# A minibinder at the helix and strand edge of THEM4

The starting design is a 67-residue minibinder that lays its first helix and first strand against the acyl-coenzyme A thioesterase THEM4.

Target sequence: MDESNQWCFACGKDNPIGLKLEFIEDEDSYSTTFTAGPEHQSYDGIMHGGLISTILDEVMVRYLYAKGFTAVTARLEVRFRQPTPIGEKLTIRATIQSQRGKLYEVRGKMTLPDGTVTAEGKATVAVVEDTHHDDTEK

Starting binder sequence: SLIEAMLELYEENEEEIEEIISYPDEDYDAVIVFERVRKDGKDFLVLTVENKKTGEKITFEAEMVDN

Here is the predicted structure of the unmutated complex.
Amino acid sequence: MDESNQWCFACGKDNPIGLKLEFIEDEDSYSTTFTAGPEHQSYDGIMHGGLISTILDEVMVRYLYAKGFTAVTARLEVRFRQPTPIGEKLTIRATIQSQRGKLYEVRGKMTLPDGTVTAEGKATVAVVEDTHHDDTEK
Amino acid sequence: SLIEAMLELYEENEEEIEEIISYPDEDYDAVIVFERVRKDGKDFLVLTVENKKTGEKITFEAEMVDN
């Protein structure tokens, strides 16, 4: 499956206002980094909660895509623990917690460079097409 | 897409949502839930915001337009 939509707001490279997220898969996690500018703030110096939620959702869903699934988020829960300042290089990391049938529980954390977690995600992601084989097209 | 629907619903209600989740205390605790709901043959996005310290809770809803 060609998962890159070049106009996708979160990860598309052609969207002029897009976040242009790029992802790294480790053994047991999936991650991206993001540094917010003034155009991403809600209150002065504080990152927009909608963007925090979008990034968390994207990294969690994309982890399933990286494992060969086509999936949709059925439910996303975001917990805000502290203000997320703009200008800091954030790490957003997803881990798969469990599976029951076509449903996956995925967790995400948004972390400041000093290790502080400012927001956490929990997603229920539904697999709509299993592309677990090495070929995503049939 | 879900991303577009999430951002649109959030931005339409940004002031109310941000006031709940960005409370001025250093140690705040708020939760947003986005959930896809199928009603009357249509897809909706339901956004619920709760401040876990005060119990203040509000819900927004918008029809999702899938491309």

The binder helix runs along target G49, G50, S53 and T54, and the following loop reaches target Y43 and F80 to P83. Binder A30, I32, F34 and R36 then pair through backbone hydrogen bonds with target F80, V78, L76 and A74, respectively.

All structures and effects on binding are computed rather than measured, and may be mistaken. Each step is compared with the parent sequence, the best design so far, and changes carry forward only where stated.

## The helix face and the paired strand

Step 1 combines L7->I, E11->Q, V33->I and F34->Q, and is predicted to impair binding greatly. Binder Q34 keeps the backbone bond to target L76 but loses target S53, while binder I7 gives up target F9 and G50. Poorer nonpolar packing is a plausible cause, though no change is isolated.

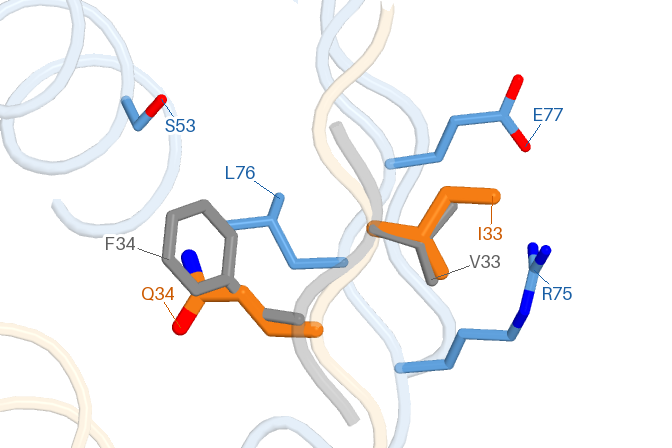
F34->Q and V33->I beside target S53, R75, L76 and E77, with old side chains gray, new ones orange and target residues blue. Only one of the repeated predictions is pictured each time, with dashes for its possible hydrogen bonds; the text goes by what most predictions agree on, which may be fewer bonds.

With M6->F, Y10->R and F34->L in step 2, predicted binding is reduced. Binder F6 only grazes the target, where methionine rests against S53 and L76. Binder R10 trades a hydrogen bond to the target G49 backbone for one to target H48, and the smaller binder L34 loses target S53.

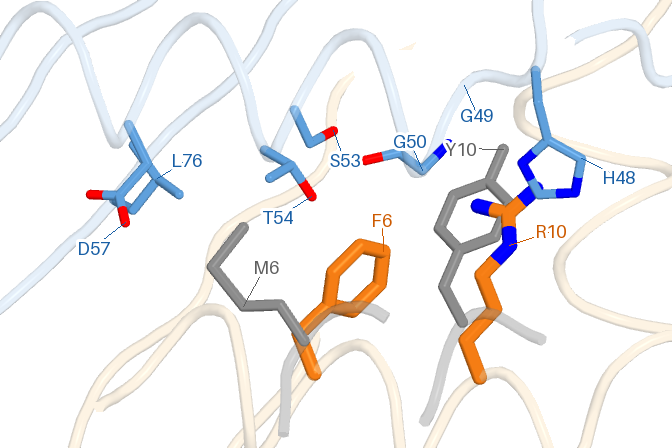
Y10->R and M6->F near target H48, G49, G50, S53 and L76.

Step 3 introduces E11->N, A30->P and E56->K, which together are predicted to improve binding. Binder N11 hydrogen-bonds to target H48, which glutamate hardly reaches. Binder P30 keeps the backbone bond to target F80 and adds packing against it, while position 56 makes no lasting target contact. Either new contact may contribute, and all three changes carry forward.

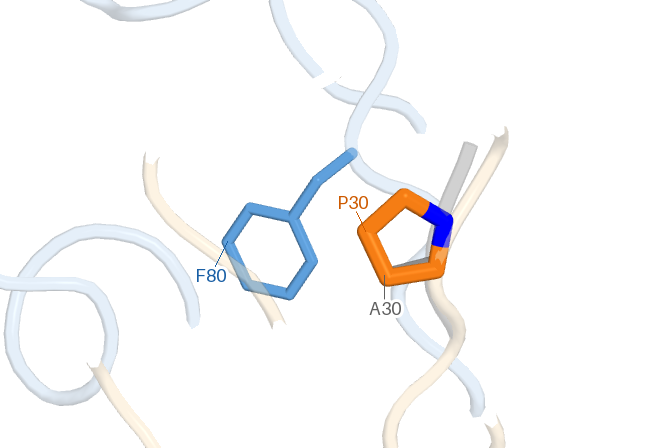
A30->P next to target F80.

Y10->W, Y23->V and P24->G, in step 4, are predicted to destabilize the complex. Binder W10 reaches target F80 but lacks tyrosine's hydrogen bonds to the target backbone at G49 and G50. Both shortened loop residues disengage: position 23 from target Y43 and I46, and position 24 from target F80 to P83.

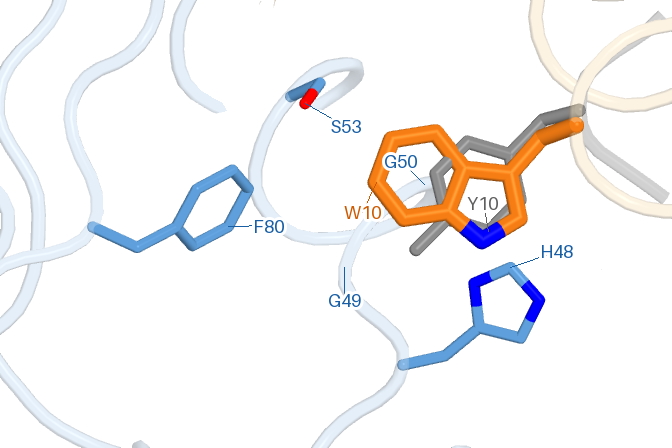
Y10->W among target H48, G49, G50, S53 and F80.

Step 5 makes L2->V, N11->Q and E35->D, and predicted binding is sharply reduced. Binder D35 gains a salt bridge to target R75, but binder Q11 loses the hydrogen bond to target H48 and binder V2 only brushes target T73. The losses along the helix appear to outweigh the new charge pair.

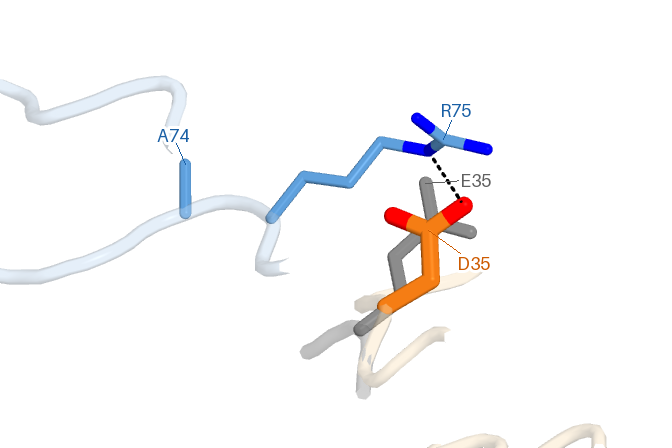
E35->D beside target A74 and R75.

## The connecting loop and its flanks

In step 6, S22->L, Y23->F, D29->W and V33->Y are predicted to diminish binding severely. The variant cannot be placed reliably, so its contacts are unknown. In the parent sequence, binder S22 and Y23 meet target Y43, and binder D29 forms salt bridges with target R79 and R81 that tryptophan could not supply.

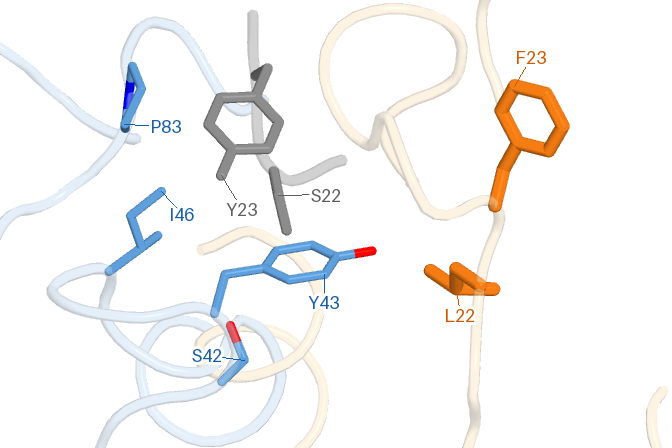
S22->L and Y23->F laid onto the parent's pose, with target S42, Y43, I46 and P83.

Step 7, with L2->F, I3->V and E18->G, is predicted to bind much worse. Binder F2 adds contact with target D57 and L76, but binder V3 loses target E58. Glycine at position 18 removes hydrogen bonds to target S42 and the G49 backbone, and may also loosen the binder helix.

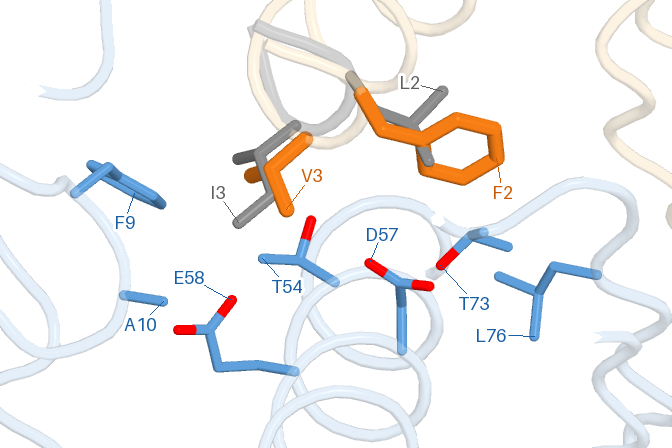
I3->V and L2->F near target T54, D57, E58, T73 and L76.

Step 8 brings Y10->T, N11->L, E14->T and I21->M, a set predicted to impair binding. Of tyrosine's partners, binder T10 retains only target G50. Binder L11 cannot form asparagine's hydrogen bond to target H48, and a new one from binder T14 apparently does not compensate for the losses.

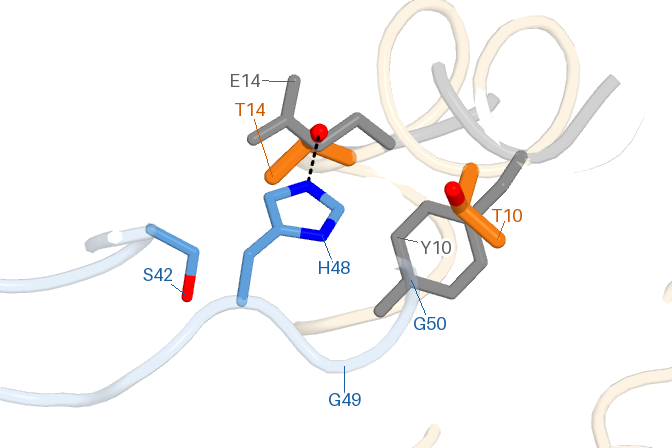
Y10->T and E14->T with target S42, H48, G49 and G50.

Y23->V alone, in step 9, is predicted to boost binding. Valine keeps contact with target Y43 and gives up target I46. Binder Y28 also takes over from binder P24 against target F80, R81 and Q82, so the benefit may come from a resettled loop. The change joins the parent sequence, and its result suggests that the loss in step 4 involves the accompanying changes.

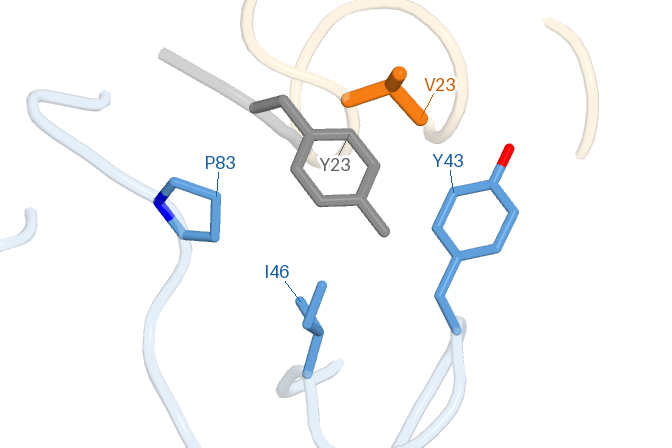
Y23->V beside target Y43, I46 and P83.

Step 10 applies E19->F, S22->Q, E35->Q and R36->P, and is predicted to destabilize the complex strongly. No dependable binding arrangement emerges to explain this. Proline lacks a backbone NH and could disturb the pairing of binder position 36 with target A74, but the other changes may matter too.

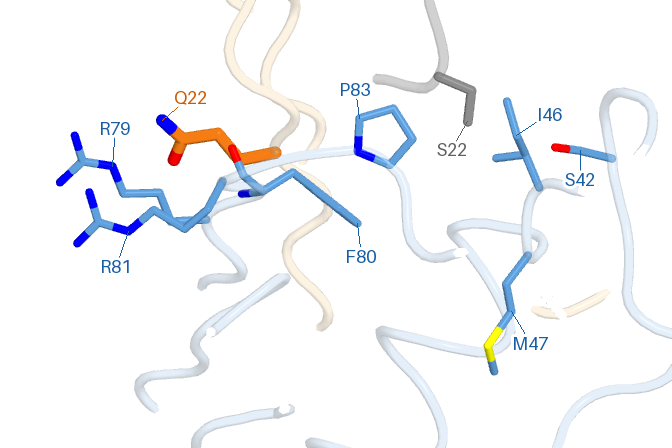
S22->Q laid onto the parent's pose, near target S42, I46, F80 and P83.

## The strand edge and the surface around H48

For E14->L, P30->Y and V31->I in step 11, predicted binding is reduced. Binder Y30 lies against target F80, binder I31 keeps target E77 and R79, and binder L14 skims target H48. These contacts do not explain the decline, although binder E18 loses its hydrogen bonds to target S42 and G49.

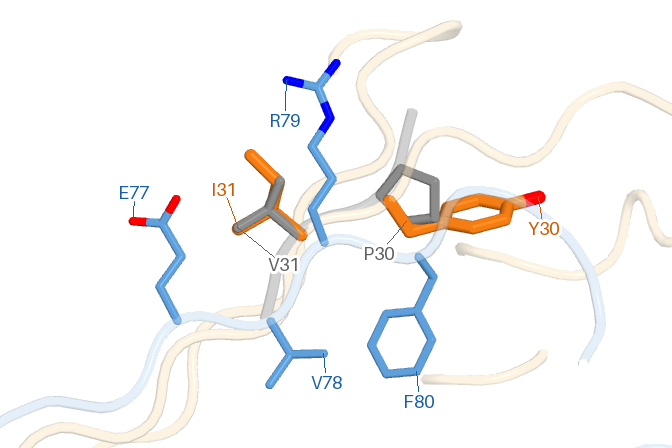
V31->I and P30->Y along target E77, V78, R79 and F80.

Step 12 joins E18->Y, D29->L and F34->L, and is predicted to bind far worse. Its position on the target is too uncertain for contacts to be assigned. The changes remove the carboxylates that engage target S42 and R79, along with the ring against target S53 and L76, and any of these could contribute.

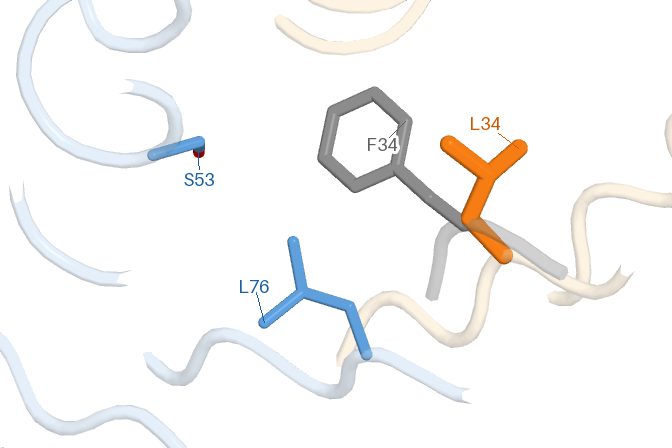
F34->L beside target S53 and L76.

In step 13, Y10->W, E14->L, I32->V and R36->V are predicted to stabilize the complex. Binder W10 covers target H48, G49 and G50 and extends to F80, while binder V32 adds packing with target V78. Binder V36 preserves the backbone bond to target A74, and binder L14 stays peripheral. The broader ring and valine's preference for strands may both help. All four changes are kept, though W10 and L14 also appear in steps 4 and 11, respectively, so their value may depend on context.

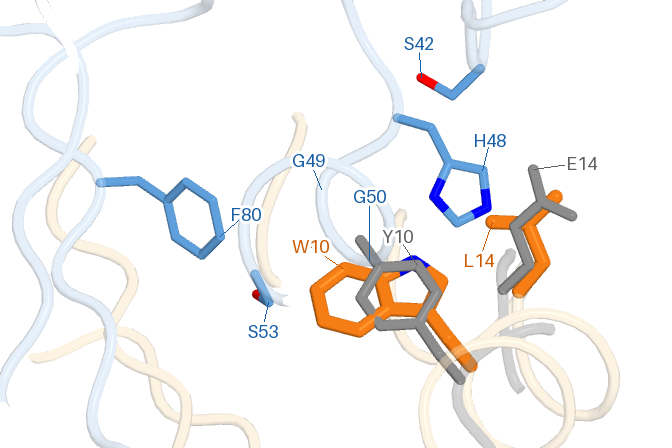
Y10->W and E14->L with target S42, H48, G49, G50 and F80.

S1->D, V32->A and F34->I make up step 14, which is predicted to diminish binding greatly. Binder A32 loses side-chain contact with target V78, binder I34 loses target S53, and position 1 remains unengaged. Both strand residues keep their backbone bonds, suggesting that pairing also needs well-fitted side chains.

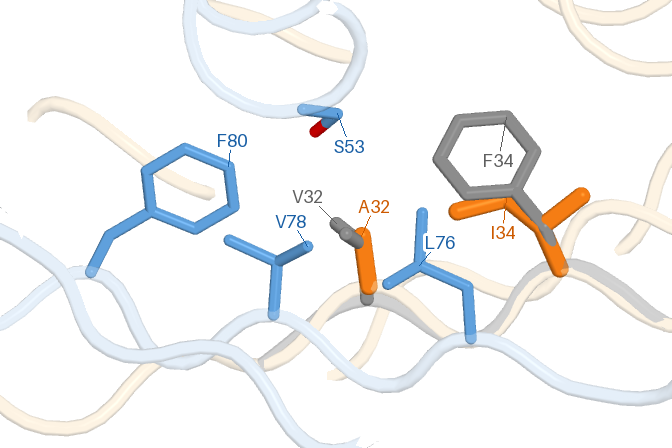
V32->A and F34->I against target S53, L76, V78 and F80.

Step 15, carrying N11->G, L14->I and E18->D, is predicted to bind worse. Glycine removes the hydrogen bond to target H48, which binder I14 only grazes. The shorter binder D18 no longer rests on target Y43, so retaining the charge may not make up for lost reach.

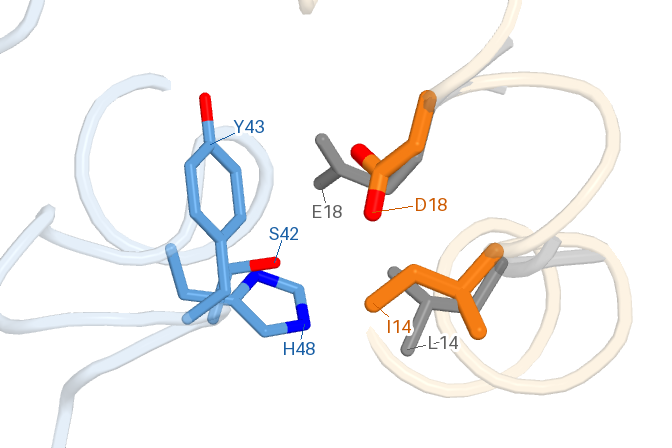
E18->D and L14->I near target S42, Y43 and H48.

## The two ends of the binder helix

With L2->K, P30->M and V31->I in step 16, predicted binding is greatly reduced. Binder K2 exchanges packing against target T73 for a salt bridge with target D57, and binder M6 and L7 lose target T54. The two strand positions keep their partners, which points tentatively to a less well seated helix.

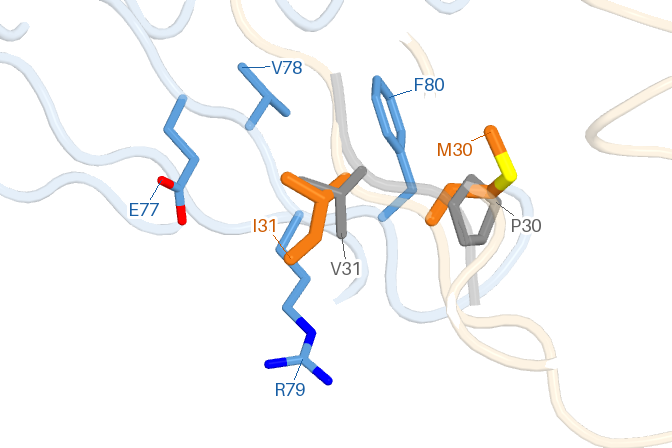
P30->M and V31->I along target E77, V78, R79 and F80.

Step 17 introduces I3->A, S22->G and K57->R, and is predicted to impair binding. Binder A3 makes only glancing contact, whereas isoleucine sits against target T54 and E58. Binder G22 loses the hydrogen bond to target Y43. Binder position 57 has no steady target partner in either form.

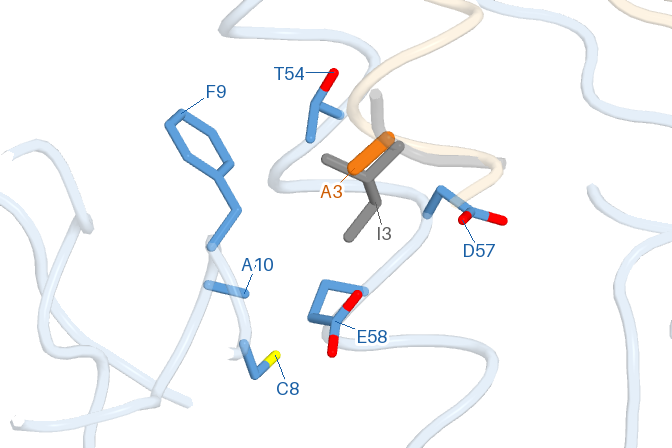
I3->A near target F9, T54, D57 and E58.

I3->Y, Y28->M, V32->F and V36->Y, in step 18, are predicted to destabilize the complex severely. Binder Y3 gains target F9 and L51 but leaves E58. Binder M28 releases target F80 to P83, binder F32 loses packing with target V78, and binder Y36 loses the backbone bond to target A74. The bulkier strand residues may fit this edge poorly.

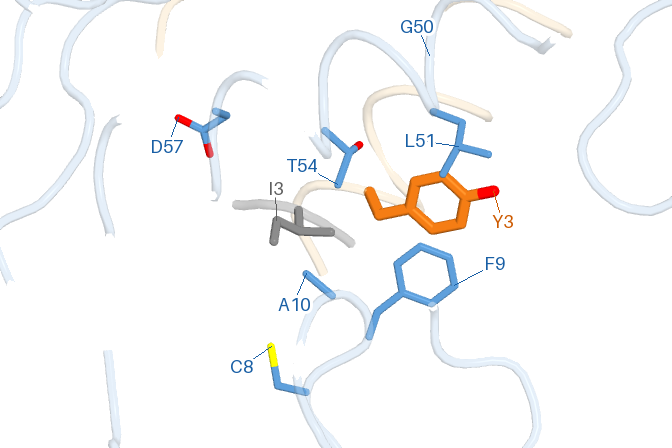
I3->Y among target F9, G50, L51 and T54.

Step 19 makes S22->G alone and is predicted to diminish binding. Serine both touches and hydrogen-bonds to target Y43, whereas glycine scarcely meets it. The missing hydroxyl, added loop flexibility or both probably account for the effect, and may contribute in step 17 as well.

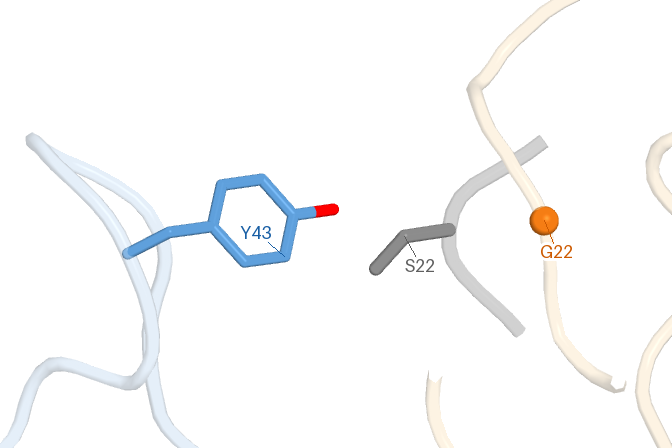
S22->G beside target Y43.

## The interface as a whole

The best design comes from step 13 and is predicted, with a confidently modelled interface, to bind far better than the start. It carries Y10->W, E11->N, E14->L, Y23->V, A30->P, I32->V, R36->V and E56->K.

Final binder sequence: SLIEAMLELWNENLEEIEEIISVPDEDYDPVVVFEVVRKDGKDFLVLTVENKKTGKKITFEAEMVDN

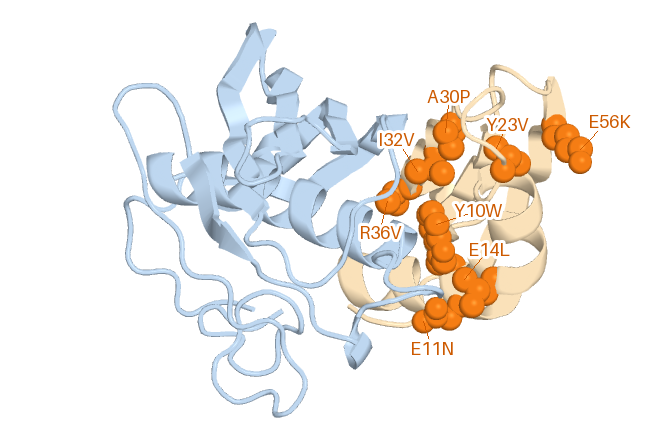
The whole final complex, with the target pale blue, the binder pale orange and side chains that differ from the start as orange spheres.

On the binder helix, the predictions favor a nonpolar face of L2, I3, M6 and L7 over the target surface around T54 and T73. They also favor a large aromatic at position 10, where target G49 and G50 leave room for a flat ring. Polar residues complete this side: binder N11 at target H48, and binder E18 and S22 at target Y43. In the loop, valine is preferred to tyrosine at position 23, with binder Y28 against target F80 to P83 and the acidic binder D29 beside target R79.

On the strand, the predictions favor intact backbone pairing from target A74 to F80, with proline at binder position 30, compact branched residues at 32 and 36, and phenylalanine at 34. They disfavor glycine at 22, and combinations that replace binder L2 or F34, shorten binder I3 or E18, remove the charge at 29, or put proline or tyrosine at 36. New salt bridges do not rescue variants that lose helix packing. Only Y23->V and S22->G are tested alone, so the other preferences are inferred from grouped changes.